Q: A lone tryptophan lies in a strand of this site, among leucines and arginines. It belongs to the target, a YlxR domain-containing protein from Actinomycetes, or possibly one domain of it.

Target sequence: MESVRTCVGCRSRAPRLSLLRVVVRNSELVVDPSAAFPGRGAWLHPVDGCLDLALKRRAFGRALRVDGTLDPTALRAYYENRLKNQ

Starting nanobody: DVQLVESGGGSVQAGGSLRLSCAASGKTFSVLIMGWFRQAPGKEREGVAAGSFFFSTTYYADSVKGRFTVSLDNAENTVYLQMNSLKPEDTALYYCAASNLVYLTGLRPEDFDYWGQGTQVTVSS

Folding the sequences together gives this model.
Amino acid sequence: MESVRTCVGCRSRAPRLSLLRVVVRNSELVVDPSAAFPGRGAWLHPVDGCLDLALKRRAFGRALRVDGTLDPTALRAYYENRLKNQ
Amino acid sequence: DVQLVESGGGSVQAGGSLRLSCAASGKTFSVLIMGWFRQAPGKEREGVAAGSFFFSTTYYADSVKGRFTVSLDNAENTVYLQMNSLKPEDTALYYCAASNLVYLTGLRPEDFDYWGQGTQVTVSS
């Protein structure tokens, strides 16, 4: 059985390898390209709906244990780049 | 559903090159990884190479590293396999495959959700 994680957007559980791992670097939300960084990560379905919910709910600060404003620009760019062909 | 259409197979002399293409159509928004498997007569299907549309990550079987290159075109939902320095043992039916996973831990057939019908590659000595 694969490890499971909870999507911080929709709150559904899913296999870890089916979710995108997001971490914080210098107050910026960035995608972990290998899913291998040790420590805290937030997990998110690779669909716009889940990204939008997570940002609206300010879920990343809670999941990553970070105070203050987190810059989502890089994370949104990843989603827009992949999803613009839909 | 997702449909995969391969092209580019054929016959070539040992040492030659071929380029395979595979385009995905249908509900492709969920397809994050595409790649190639192959099956020779009497053998199990084995992973060859794969890449991610979401990252710059590529995966290769040890037997093809340095000779084969996988590349992806995000705008066309297409994966390519450039096969150089071909050997008779590369002779196989080559399958395009696609996955809804975000990350791979290896080139395992069970991690791929969609499959093409295959294109034959024959390398003569």

How should I read the trials?

A: Every structure and binding effect here is inferred by computation, not observed. Each trial makes swaps in the baseline, the best nanobody so far, and is compared with it. Numbering is sequential along each chain, not by an antibody scheme.

Q: What comes of Phe54Glu in CDR2 with Leu101Tyr in CDR3?

A: This variant is expected to be a weaker binder. Neither it nor the starting nanobody has a dependable placement on the target, so contacts cannot say why.

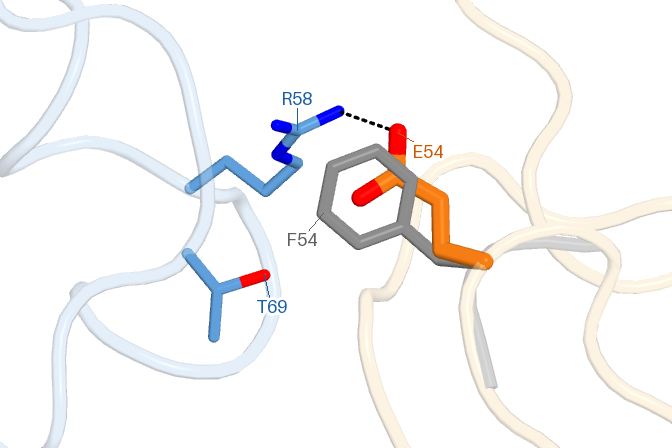
Phe54Glu near target Arg58 and Thr69, with the old binder laid onto the new pose, the old side chain gray, the new orange and target residues blue. These views use one predicted model apiece and draw its polar contacts as dashes; the description keeps to bonds found in a majority of the models.

Q: And Ser30Ile in CDR1 with Val102Ile in CDR3?

A: A weaker binder is expected. Both swaps add hydrophobic bulk, but the pose remains too uncertain to interpret.

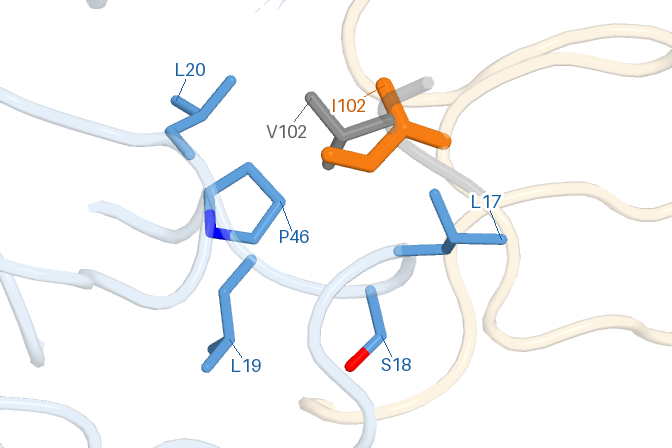
Val102Ile with target Leu17, Leu20 and Pro46.

Q: What if Val102Ile comes with Asp111Arg, also in CDR3?

A: That too is expected to be a weaker binder. The charge at 111 reverses, with no reliable contacts to show whether that matters.

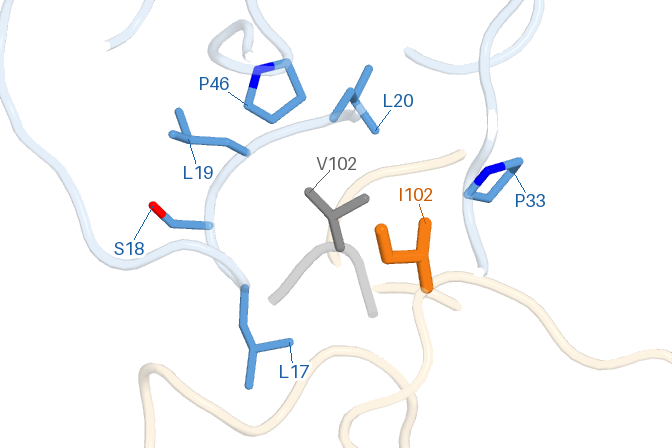
Val102Ile with target Leu17, Leu20, Pro33 and Pro46.

Q: How about Leu101Tyr with Tyr103Val?

A: The expectation is a weaker binder. In effect, a tyrosine moves two places along CDR3, and the binding position stays unresolved.

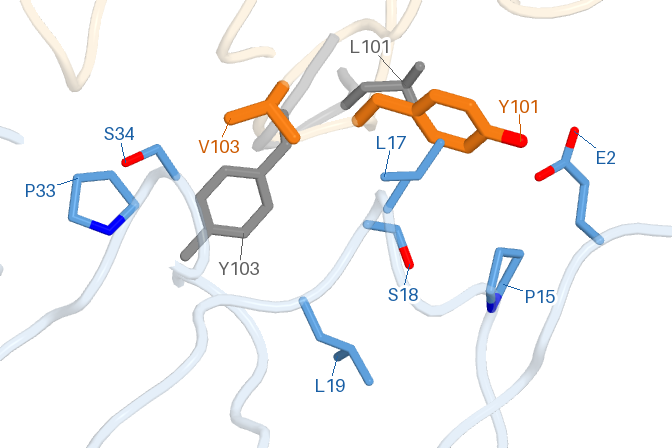
Tyr103Val and Leu101Tyr with target Leu17, Ser18 and Pro33.

Q: Phe53Leu in CDR2 with Val102Glu?

A: It is expected to be a weaker binder, again without a trustworthy pose to explain it. The starting nanobody is still the baseline.

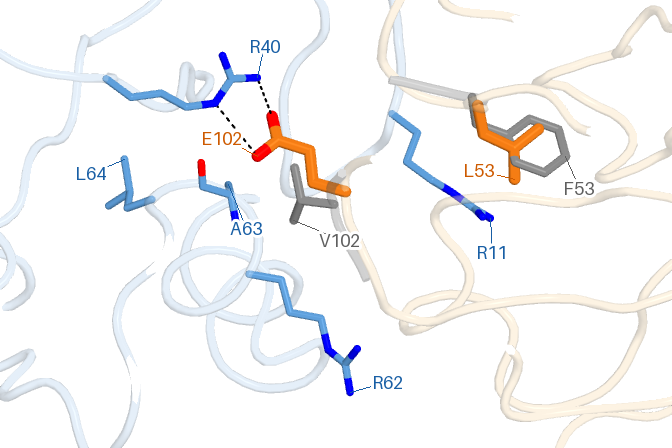
Val102Glu and Phe53Leu near target Arg11, Arg40 and Arg62, with the old binder laid onto the new pose.

Q: What does Phe54Leu do alone?

A: It is expected to be a far stronger binder, and becomes the baseline. A credible pose emerges, in which Leu54 rests against target Leu83 and forms backbone hydrogen bonds to target Tyr78 and Arg82. A smaller, aliphatic side chain may help CDR2 settle beside that helix, though there is no reliable earlier pose for comparison.

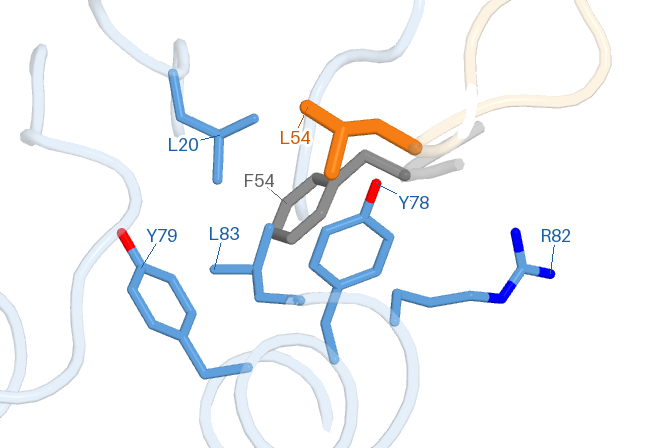
Phe54Leu with target Tyr78, Arg82 and Leu83.

Q: Suppose Leu54Phe restores the ring, alongside Leu32Phe in CDR1?

A: The pair is expected to give a weaker binder. Binder residue 32 touches target Pro46 either way. Phe54 spreads across target Leu20, Pro46, Tyr78, Arg82 and Leu83, keeping the backbone hydrogen bond to Arg82 but losing the one to Tyr78. That loss may outweigh the broader packing, but the two swaps cannot be separated.

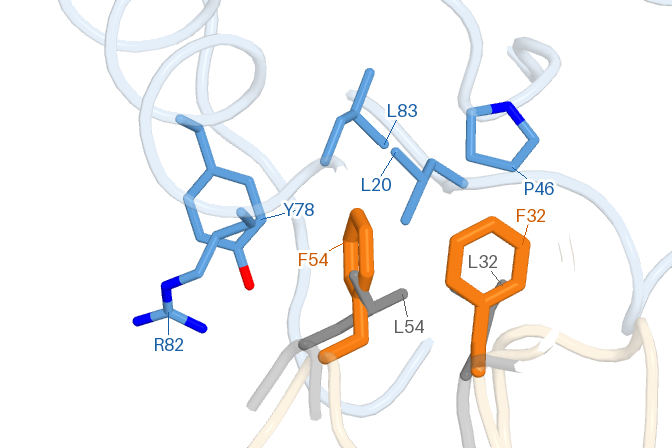
Leu54Phe and Leu32Phe with target Pro46, Tyr78 and Arg82.

Q: What about Phe55Arg, next door in CDR2?

A: Expect a far weaker binder. Phe55 lies against target Leu20, Val31, Pro33 and Tyr78, whereas the arginine variant cannot be placed with confidence. That largely nonpolar patch probably suits a ring much better than a charged group that needs water or polar partners.

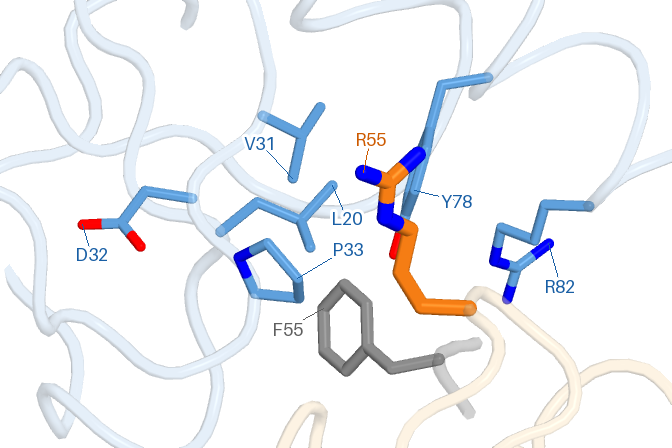
Phe55Arg with target Leu20, Val31, Pro33 and Tyr78.

Q: And Phe53Ile with Leu54Gly?

A: This is expected to be a far weaker binder, with no dependable pose. Phe53 only grazes target Arg82 and Lys84, while Leu54 meets target Tyr78, Arg82 and Leu83. Glycine removes a packing side chain and loosens the backbone, a plausible cause, although Ile53 may contribute.

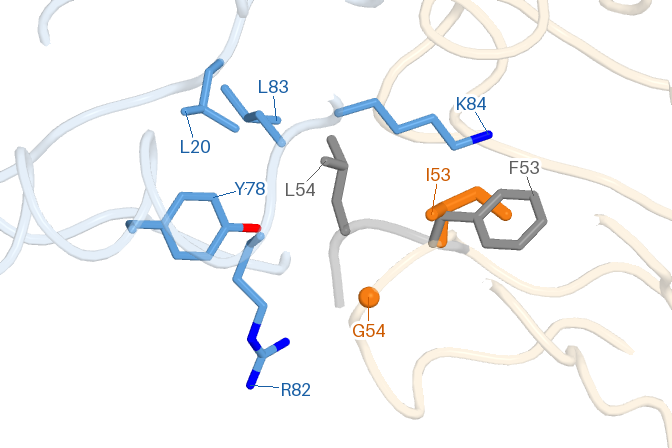
Leu54Gly and Phe53Ile, laid onto the baseline pose, with target Tyr78, Arg82, Leu83 and Lys84.

Q: How does Tyr103Leu fare?

A: A far weaker binder is expected. Tyr103 nestles among target Leu17, Leu20, Pro33, Ser34 and Ala35, and its main chain hydrogen-bonds to that of Leu17. It also hydrogen-bonds to the backbone of target Arg21 and Asp32. With leucine the pose becomes uncertain, suggesting that hydrophobicity alone cannot replace a ring tipped with a hydroxyl.

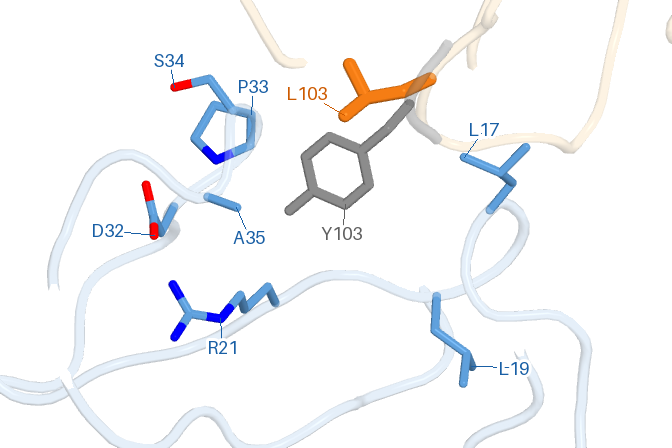
Tyr103Leu with target Leu17, Arg21, Asp32 and Pro33.

Q: What of Thr28Tyr in CDR1 with Val102Leu?

A: Together they are expected to make a far weaker binder. In the baseline, Thr28 has a backbone hydrogen bond to target Lys84. Val102 bonds main chain to main chain with target Leu17 and touches Ser18, Leu19, Leu20 and Pro46. The variant has no convincing placement, and either larger side chain might crowd the fit.

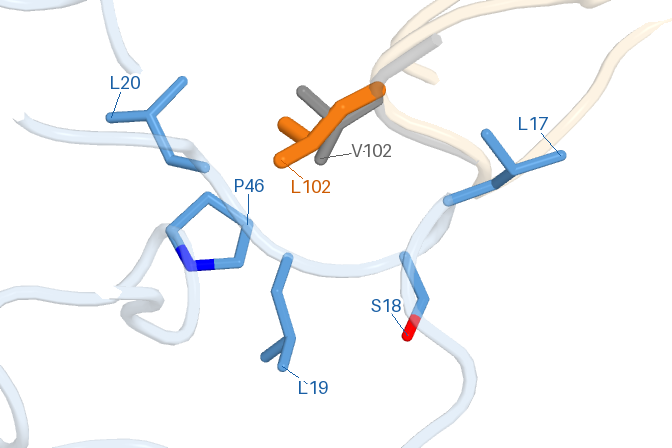
Val102Leu, laid onto the baseline pose, with target Leu17, Ser18, Leu19, Leu20 and Pro46.

Q: Phe55Pro with Tyr103Arg?

A: This variant is expected to be a far weaker binder, and its pose is unreliable. Both rings that meet target Leu20 and Pro33 are gone. Proline also restricts the backbone and arginine brings charge to a mostly nonpolar spot, so either could be responsible.

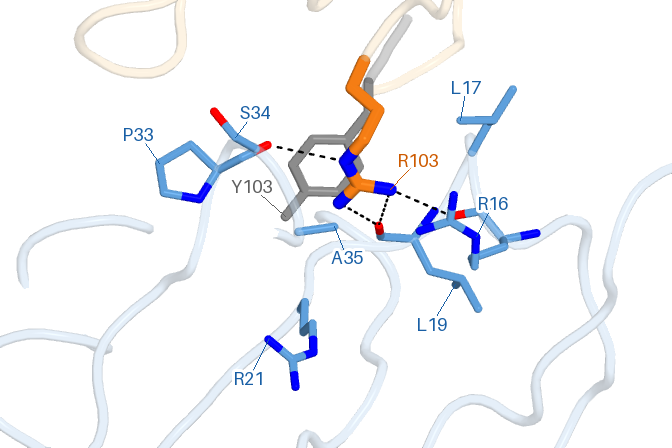
Tyr103Arg with target Leu17, Arg21 and Pro33.

Q: Leu54Phe with Tyr103Asn?

A: Again a far weaker binder is expected, with no clear placement. Asparagine can hydrogen-bond, but is probably too short to reproduce tyrosine's packing and its reach to target Arg21 and Asp32. The ring at 54, beside target Leu83, may add to the cost.

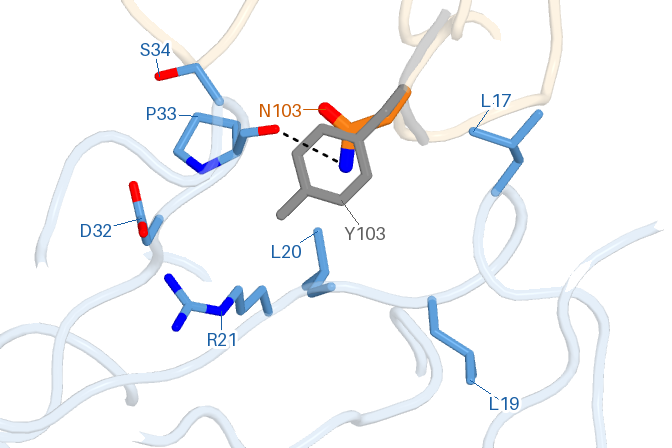
Tyr103Asn with target Leu17, Arg21, Asp32 and Pro33.

Q: What happens with Thr57Tyr in CDR2 and Tyr103Met?

A: The result is expected to be a far weaker binder, whose position is uncertain. Thr57 merely brushes target Pro33, while methionine lacks the ring and hydroxyl of the well-connected Tyr103. Tyr103Leu makes position 103 the likelier cause, without clearing Tyr57. The baseline still carries only Phe54Leu.

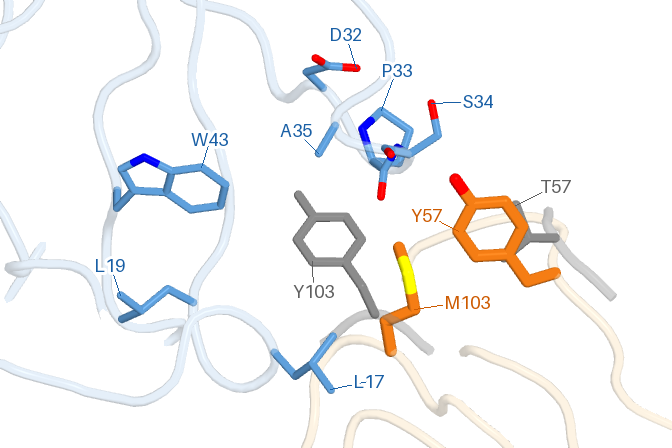
Tyr103Met and Thr57Tyr with target Leu17, Asp32, Pro33 and Trp43.

Q: And Leu54Ile with Asp111Phe?

A: This one is expected to be a stronger binder, and both swaps enter the baseline. Asp111 sits near the similarly negative target Glu2, whereas Phe111 leans on target Leu17. Ile54 keeps the Leu83 contact and the backbone hydrogen bond to Tyr78, but not the one to Arg82. Binder Val102 also loses touch with target Pro46. Trading charge repulsion for nonpolar packing could explain the gain, but neither swap appears alone.

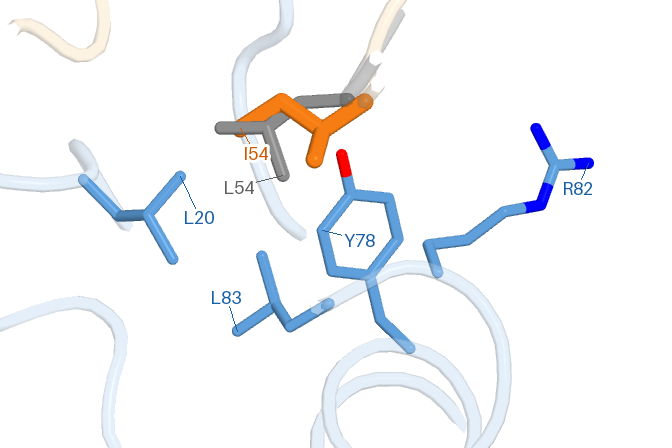
Leu54Ile with target Tyr78, Arg82 and Leu83.

Q: How about Ile54Arg with Phe55Leu?

A: A far weaker binder is expected, and no reliable pose remains. Ile54's nonpolar contact with target Leu83 is entrusted to a positive side chain, close to target Arg82. Leucine may also cover less of Phe55's patch around target Leu20 and Tyr78. Their shares of the loss are unknown.

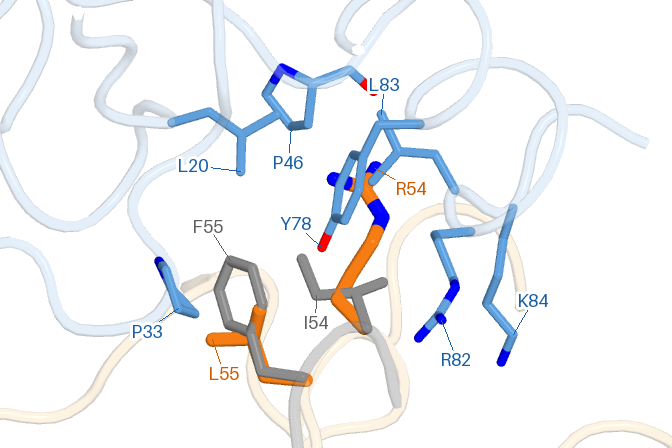
Phe55Leu and Ile54Arg, laid onto the baseline pose, with target Leu20, Tyr78, Arg82 and Leu83.

Q: What does Leu101Val do?

A: It is expected to be a far weaker binder. Leu101 presses against target Leu17 and Ser18, while valine only skims Leu17. Both are hydrophobic, so the shorter reach is the likely reason.

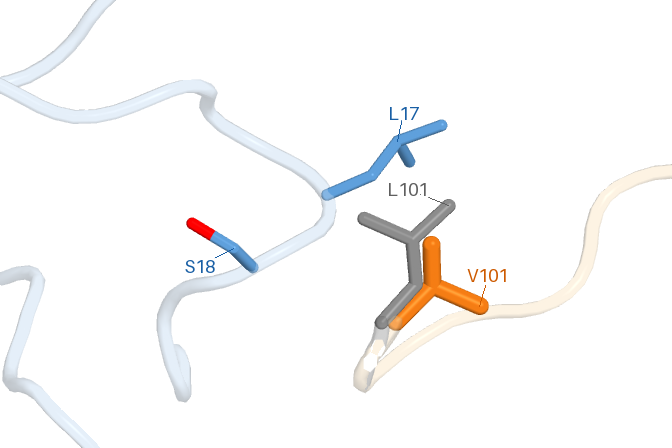
Leu101Val with target Leu17 and Ser18.

Q: And Ile54Pro with Leu101Glu?

A: The expectation is a far weaker binder with no dependable pose. Proline constrains the backbone where Ile54 bonds to target Tyr78, and glutamate replaces Leu101's packing against target Leu17 with a charge. Either could upset the fit.

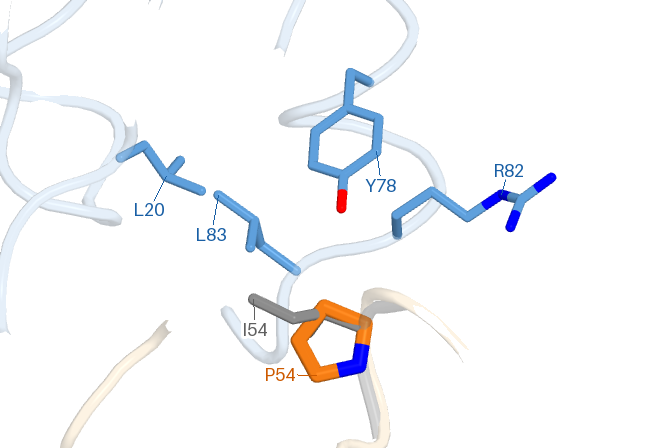
Ile54Pro, laid onto the baseline pose, with target Tyr78, Arg82 and Leu83.

Q: Which design comes out best?

A: The one carrying Phe54Ile and Asp111Phe relative to the start. It is expected to be a far stronger binder than the starting nanobody, with moderate confidence in the modelled interface.

Final sequence: DVQLVESGGGSVQAGGSLRLSCAASGKTFSVLIMGWFRQAPGKEREGVAAGSFIFSTTYYADSVKGRFTVSLDNAENTVYLQMNSLKPEDTALYYCAASNLVYLTGLRPEFFDYWGQGTQVTVSS

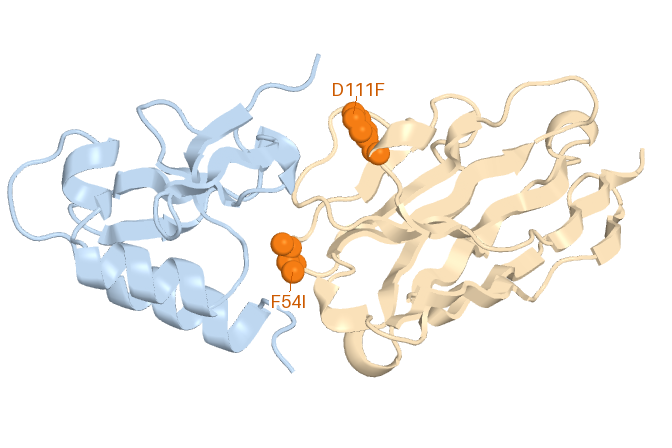
The whole final complex, target pale blue and binder pale orange, with side chains that differ from the start as orange spheres.

Q: What does this target want from a binder?

A: The predictions favor nonpolar packing held in place by backbone hydrogen bonds. In CDR3, they favor leucine's reach at 101, compact valine at 102, and tyrosine at 103, whose ring and hydroxyl suit the stretch between target Leu17 and Pro33. Binder Thr105 and Phe111 add packing on Leu17, although Phe111's benefit is not isolated.

In CDR2, they favor leucine or isoleucine at 54, beside target Tyr78 and Leu83, and phenylalanine at 55, against target Leu20, Val31, Pro33 and Tyr78. Around these, binder Leu32 meets target Pro46, and binder Val31 and framework Asn77 hydrogen-bond to target Lys84.

The single swaps argue against arginine at 55, shortening 101, trading Tyr103 for leucine, and phenylalanine at 54. More tentatively, the paired swaps disfavor glycine, proline or charge at 54, charge at 101 or 103, and extra bulk at 102.